# Designing a nanobody against dihydroneopterin aldolase

A tryptophan set in a helix is the most distinctive residue of this site on 7,8-dihydroneopterin aldolase, a folate-pathway enzyme from Gammaproteobacteria. Its indole ring offers both a broad nonpolar face and an NH that can donate a hydrogen bond.

Target sequence: MDKLQIAGLRVSAVIGVHAWERQLRQPLLIDLSLEMDATAAAASDQIDDALDYGAVARRVTELIETSSFQLIETLAESIASTVLDEFAPASITVKIDKPGAVPRAQGVSIEIKRS

Starting nanobody: QVQLQESGGGLVQPGSSLRLSCAASGFTFDDYHMHWVRQAPGKGPEWVSIIYANIDMTNYATSVKGRFSISRDNPSKTLYLQMNSLRPEDSAVYYCARDKTPFGYPSPDDDGMAYRGQGTQVTVSS

Structure prediction before any mutation:
């Protein structure tokens, strides 16, 4: 199964449990990996046969920017279910990195895979 | 003993700038995110800004974004708030506050902050 990857997508979201976090957007880094079959697009060289990674990125960005989840786990699950439902890849891996969430670490991340 | 001492407030006209300072002692300043919070008469506390301890990142309340700038000097254990283009609605007592991380597990009703000083009054009036 082929993989299409969108790496380092920078999106701002309302995320976290603290009162100050509920009133602002924090930067997140998002990595997406979609398992799919690229054979038809490669054979035809036609954009209509390709998975539209621009549309995936736009849809995921919109979802994140309008969300207000407390947990990065919940946001990751919402992204995965949306991409599976609307783009129908064979599977989706979502990684969310929340910079600075622990002062002695560069950040905290969650990675999930759904199919 | 954690101590935070705010200073630099005053009475100014609309459009003016002020720089607030917060001197910190009694804890490892470098390890904590730091916040500014303000409280106007008759209102509850309003979060203003955060500066992160471990990464080069800051965030601001929508009401002050683009006008206020938070900074820190870890060697002198001092937090700053540069306030530009001040408006009458910015009038408040300003407090610095230490983030509870790395040692607290957050809960839904936790504001995420501990300890604040006595505050410094900022009054913006024509």

Every verdict on binding here, like every structure, is computed rather than measured. Numbering runs sequentially along each chain, with no antibody scheme. Mutations are always in the binder, within its three variable loops (CDR1 to CDR3), and each variant is built on the running best and compared with it.

Variant 1. With alanine in place of Pro108, serine in place of Asp111 and isoleucine in place of Gly112, the binder comes out behind in the prediction. Neither the starting design nor this CDR3 variant can be placed reliably on the target, so contacts cannot explain the difference.

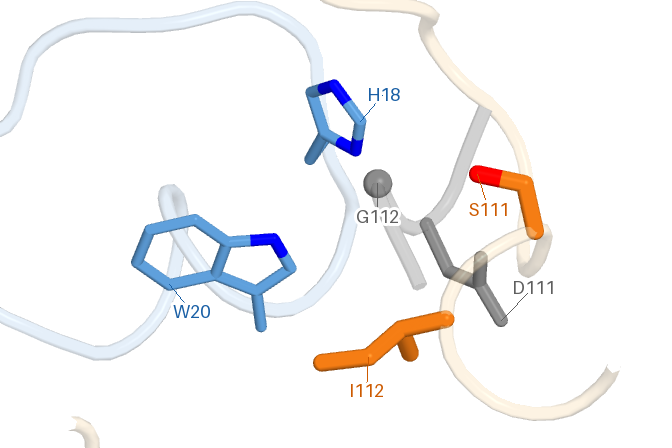
Serine in place of Asp111 and isoleucine in place of Gly112 near target His18 and Trp20, with the old binder laid onto the new pose (old side chains gray, new ones orange, target residues blue). Each close-up shows one of several predicted models, with close polar atoms joined by dashes; the discussion ignores those that don't recur across predictions.

Variant 2. Tyrosine in place of both Met57 and Phe103 comes out ahead in the prediction and gives a new running best. The binder now has a definite placement, with Tyr57 of CDR2 resting against target Pro27, while Tyr103 in CDR3 finds no consistent partner. Aromatic rings stack well on proline, which makes Tyr57 the likelier contributor, though the two mutations are not tested apart.

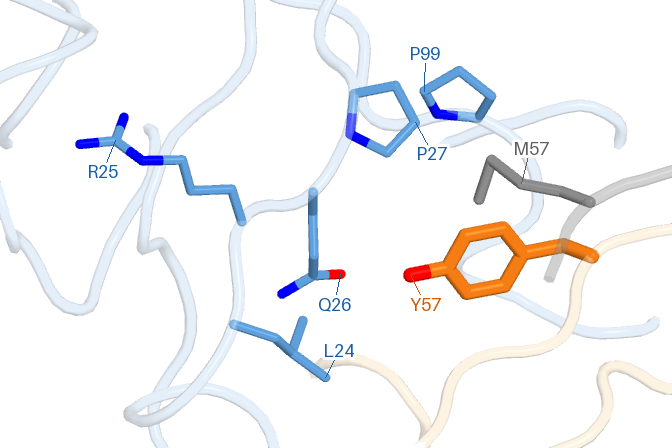
Tyrosine in place of Met57, beside target Arg25, Gln26 and Pro27.

Variant 3. Alanine in place of Pro102, leucine in place of Pro106 and isoleucine in place of Asp111 put the design behind in the prediction. These CDR3 prolines lie against target Pro103 and Val17 respectively, and Asp111 only grazes the target. The variant has no dependable placement, perhaps because it gives up both the packing and the stiffness of proline.

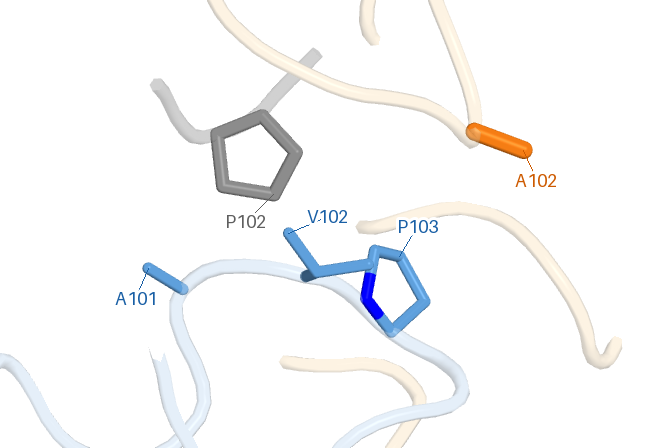
Alanine in place of Pro102, laid onto the earlier pose near target Ala101, Val102 and Pro103.

Variant 4. Threonine in place of Ile50, phenylalanine in place of Tyr57 and glycine in place of Pro102 come out far behind. The original residues meet target Trp20 (the helix tryptophan), Pro27 and Pro103 respectively. The binder's position becomes uncertain, plausibly because threonine offers less nonpolar surface and glycine loosens CDR3.

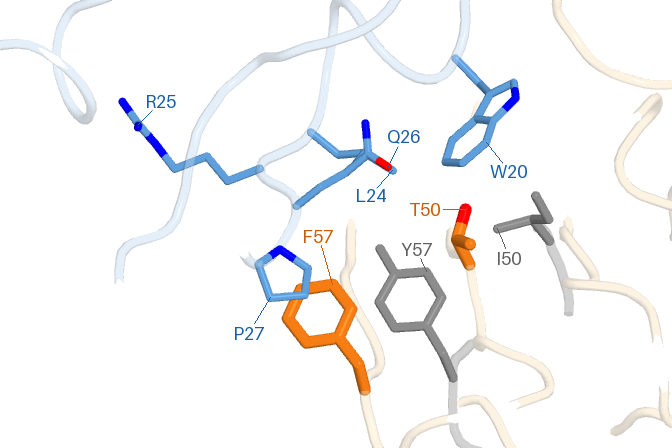
Phenylalanine in place of Tyr57 and threonine in place of Ile50, with target Trp20, Leu24 and Pro27.

Variant 5. This variant has isoleucine in place of Tyr32, valine in place of His33 and threonine in place of Gly112, and it falls far behind in the prediction. Tyr32 and Gly112 hardly reach the target, but His33 in CDR1 hydrogen-bonds to the backbone of target Gly100 and leans on target Pro103. Valine's side chain cannot make that bond, which may be why no clear binding arrangement remains.

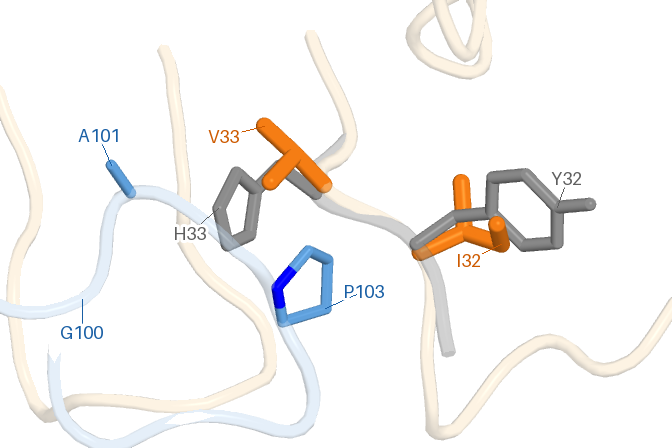
Valine in place of His33 and isoleucine in place of Tyr32, laid onto the earlier pose by target Gly100, Ala101 and Pro103.

Variant 6. Valine in place of Asn54, glutamate in place of Asp99 and serine in place of Lys100 come out ahead, and all are carried forward. Position 54 in CDR2 trades its packing and its hydrogen bonds to the backbone of target Val102, Pro103 and Ala105 for contact with target Arg104. In CDR3, Glu99 only brushes target Trp20 and Pro103, and position 100 stays unengaged. The benefit may lie in a wider adjustment: binder Ala53 and Ile55 gain contacts, and binder Pro102 leaves target Pro103 for a backbone hydrogen bond with Arg104.

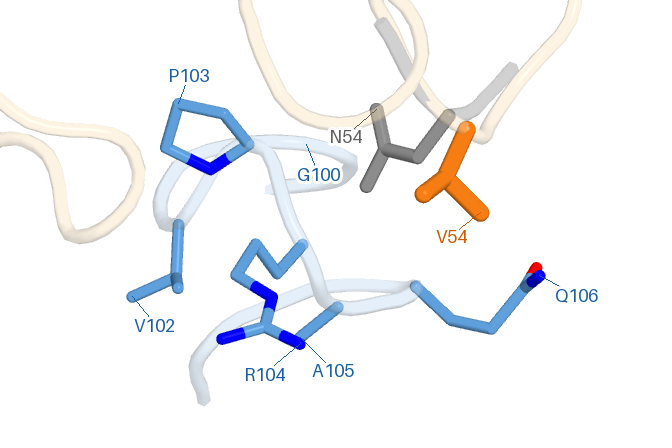
Valine in place of Asn54, by target Pro103, Arg104 and Ala105.

Variant 7. With tyrosine in place of Ile50, methionine in place of Tyr52 and asparagine in place of Gly104, the design lands far behind. Binder Ile50 and Tyr52 both press on target Trp20, and Tyr52 also hydrogen-bonds to target Gln26. The variant cannot be placed with confidence. A ring at position 50 may crowd the tryptophan, while methionine lacks tyrosine's flat face and hydroxyl.

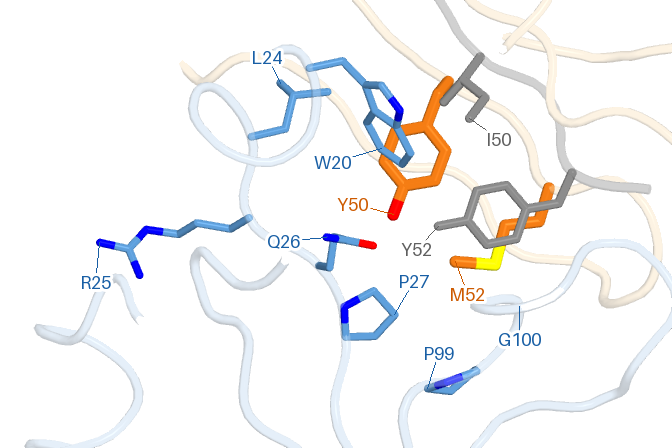
Methionine in place of Tyr52 and tyrosine in place of Ile50, with target Trp20, Leu24 and Gln26.

Variant 8. Lysine in place of Tyr52 and asparagine in place of Val54 come out behind in the prediction. Lysine keeps the hydrogen bond to target Gln26 but loses the packing against target Trp20 and Gly100. Asn54 recovers its bonds to the target backbone, while binder Pro102 loses its bond to target Arg104. Hydrogen bonds may be a poor substitute for the ring, though neither mutation is isolated.

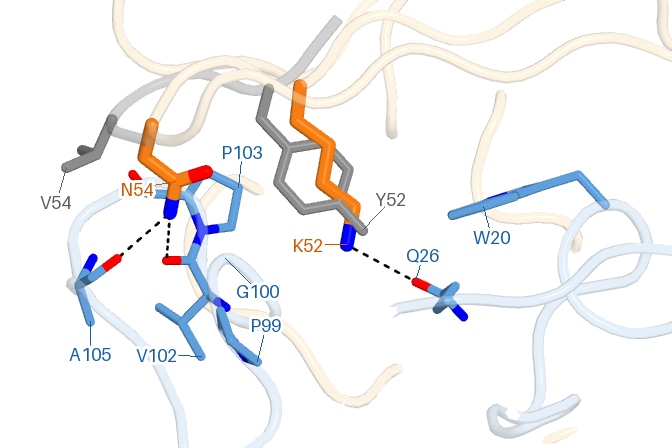
Asparagine in place of Val54 and lysine in place of Tyr52, with target Trp20, Gln26 and Pro103.

Variant 9. Methionine in place of His35, aspartate in place of Tyr105 and tyrosine in place of Pro106 move the design ahead, making it the running best. Binder Pro106 has no stable contact by this stage, whereas the larger tyrosine reaches target Val17 and His18, a plausible source of the gain. Met35 in CDR1 keeps histidine's contact with target Trp20, and position 105 stays marginal. The binder's framework adds contacts too, Pro45 with target Gln23 and Trp47 with target Ala19.

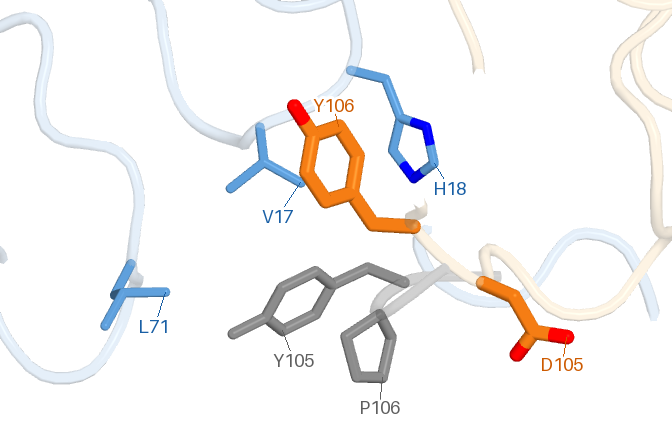
Tyrosine in place of Pro106 and aspartate in place of Tyr105, near target Val17, His18 and Leu71.

Variant 10. Arginine in place of Glu99, phenylalanine in place of Tyr103 and leucine in place of Asp105 come out far behind. In the running best, Glu99 hydrogen-bonds to target His18 and Trp20, and Tyr103 to target Arg104. Arginine cannot accept a bond from the indole NH, and phenylalanine has no hydroxyl. Those bonds disappear, as does the salt bridge from binder Asp31 to target Arg104. New contacts, including Leu105's backbone bond to target Ala101, apparently do not compensate.

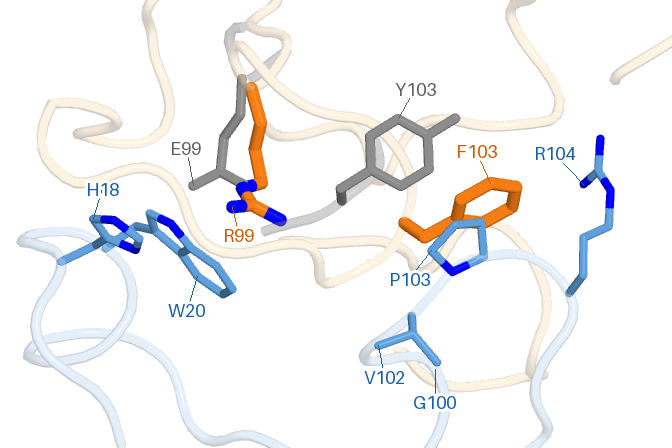
Phenylalanine in place of Tyr103 and arginine in place of Glu99 near target His18, Trp20 and Arg104, with the old binder laid onto the new pose.

Variant 11. With asparagine in place of Asp31 and tryptophan in place of Val54, the design comes out about level, and the running best stands. Both positions still touch target Arg104, although the neutral Asn31 forms no salt bridge. Either that charge pair matters little or the larger tryptophan offsets its loss.

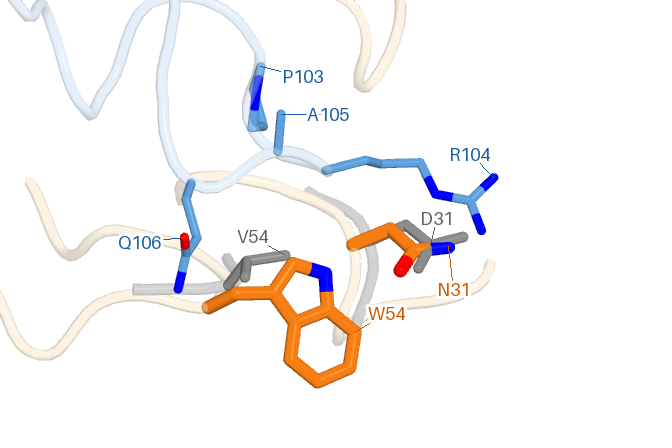
Tryptophan in place of Val54 and asparagine in place of Asp31, around target Pro103 and Arg104.

Variant 12. Tryptophan in place of both Asp31 and Pro102, with asparagine in place of Tyr106, leaves the binder behind in the prediction. Trp31 still lies against target Arg104, but that arginine loses its salt bridge and its hydrogen bonds with binder positions 102 and 103. Asn106 also lets go of target Val17 and His18. Losses on both target loops probably contribute.

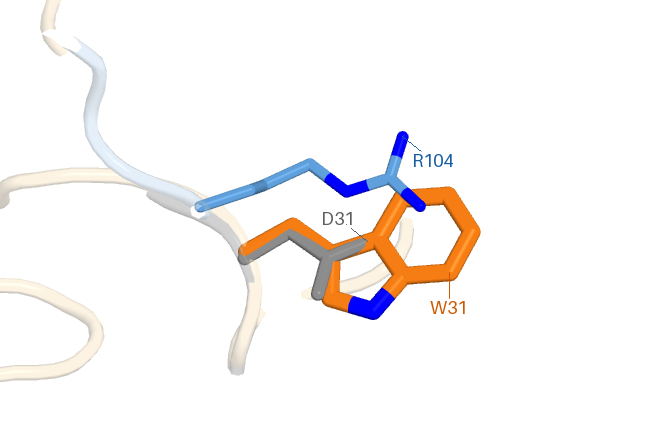
Tryptophan in place of Asp31, next to target Arg104.

Variant 13. Asparagine in place of Tyr57 and serine in place of Glu99 come out far behind. One mutation removes the ring on target Pro27, and the other removes the carboxylate bonded to target His18 and Trp20. The model finds no trustworthy placement, suggesting that these shorter side chains cannot cover both jobs.

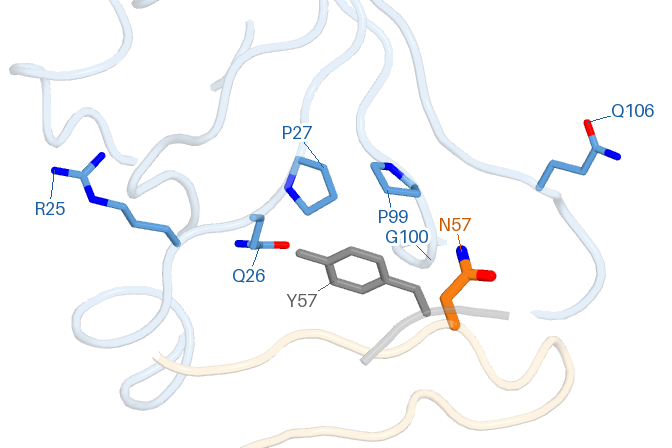
Asparagine in place of Tyr57, near target Arg25, Gln26 and Pro27.

Variant 14. Given glycine in place of Tyr52 and alanine in place of Glu99, the prediction puts the design far behind. Both original side chains lie against target Trp20, and neither replacement keeps a lasting contact. Binder Tyr57 picks up a hydrogen bond to target Gln26, which seems small recompense for stripping two partners from the tryptophan.

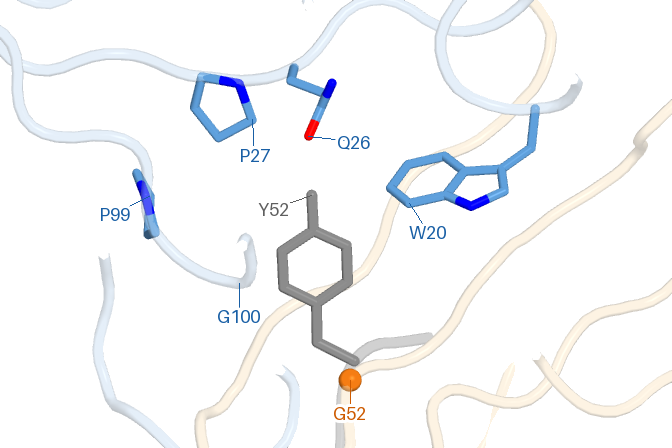
Glycine in place of Tyr52, with target Trp20, Gln26 and Gly100.

Variant 15. Glutamate in place of Ile50, threonine in place of Val54 and leucine in place of Gly104 come out far behind in the prediction. Ile50 sits against target Trp20 and Leu24, a nonpolar patch where burying a charge should be costly. Val54 touches target Arg104, and the backbone of Gly104 bonds to target His18 in a geometry that leucine may disturb. Any of these could explain why the binder no longer docks convincingly.

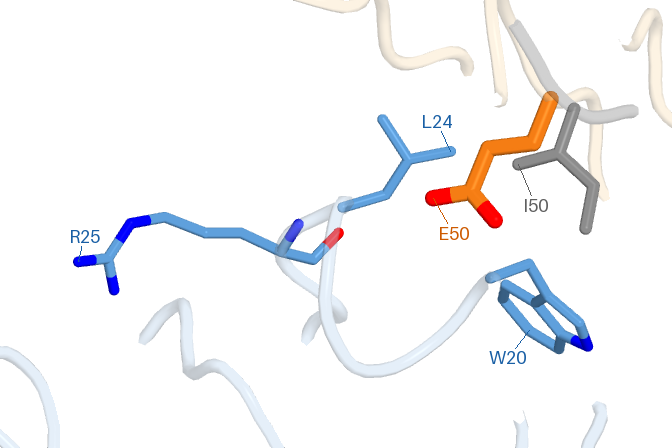
Glutamate in place of Ile50, by target Trp20, Leu24 and Arg25.

Variant 16. With histidine in place of Met35, asparagine in place of Val54 and leucine in place of Met113, the design comes out behind. His35 still meets target Trp20, Leu113 of CDR3 joins it there, and Asn54 bonds to the target backbone. However, binder Pro45 loses its bond to target Gln23, and binder Trp47 its contact with target Ala19. These mixed changes do not clearly explain the result.

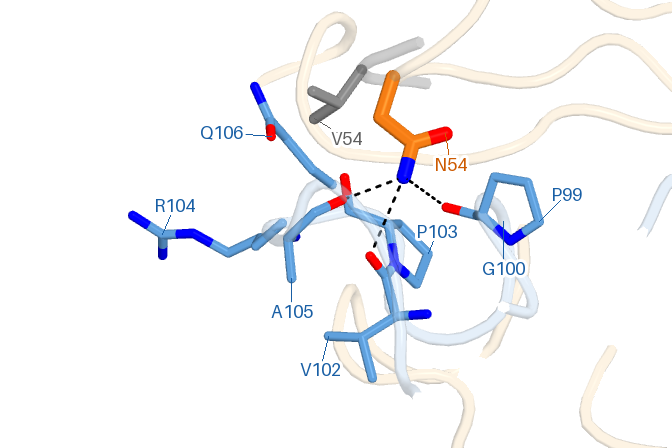
Asparagine in place of Val54, with target Pro99, Val102, Pro103 and Ala105.

Variant 17. Asparagine in place of Val54, serine in place of Thr58 and leucine in place of Met113 come out ahead in the prediction and are kept. Asn54 leaves target Arg104 to rest on target Pro103 and bond to the backbone of target Pro99 and Ala105, while binder Tyr52 gains contact with target Pro27. Positions 58 and 113 have no firm contact before or after. This design differs from variant 16 only in having Met35 and Ser58, so one or both account for the reversal. Met35, which touches target Trp20, is the likelier.

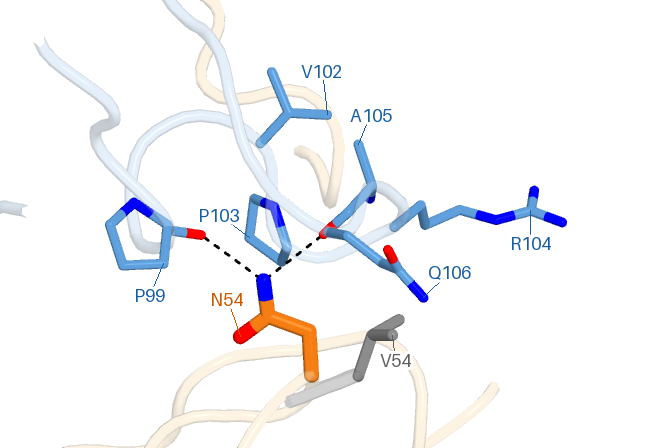
Asparagine in place of Val54, beside target Pro99, Pro103, Arg104 and Ala105.

Variant 17 is the best design overall, far ahead of the start in the prediction and with a confidently modelled interface. It carries the new residues Met35, Tyr57, Ser58, Glu99, Ser100, Tyr103, Asp105, Tyr106 and Leu113, with the original Asn54 restored.

Final sequence: QVQLQESGGGLVQPGSSLRLSCAASGFTFDDYHMMWVRQAPGKGPEWVSIIYANIDYSNYATSVKGRFSISRDNPSKTLYLQMNSLRPEDSAVYYCARESTPYGDYSPDDDGLAYRGQGTQVTVSS

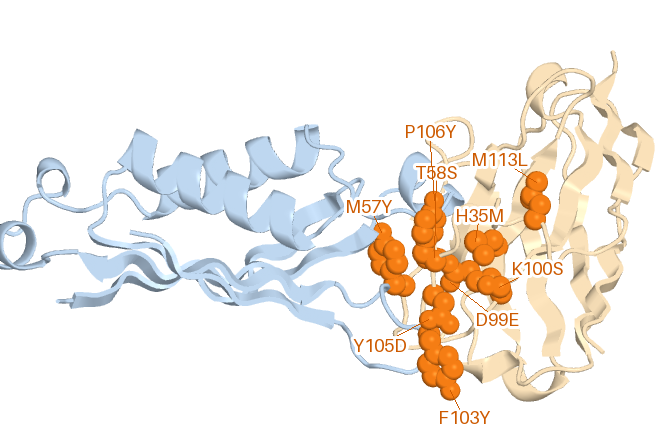
The whole final complex, with the target pale blue, the binder pale orange and side chains that differ from the start as orange spheres.

The predictions favor a binder that surrounds target Trp20. Binder His33, Met35, Trp47, Ile50 and Tyr52 supply aromatic and nonpolar packing, and glutamate at 99 supplies a hydrogen-bond acceptor for the indole. Around this core, they favor tyrosine at binder position 57 against target Pro27, and at 106 against target Val17 and His18.

Along the target loop from Pro99 to Ala105, the favored design offers hydrogen bonds: binder His33 and Asn54 reach the backbone, while binder Pro102 and Tyr103 hold target Arg104. Binder positions 31 and 54 appear to allow some choice. The predictions disfavor variants that put a polar or bulky residue at binder position 50, remove the ring at 52 or 57, put a small or positive residue at 99, or replace Pro102 or Gly104. Since every variant combines mutations, each of these preferences is an inference from the overall pattern.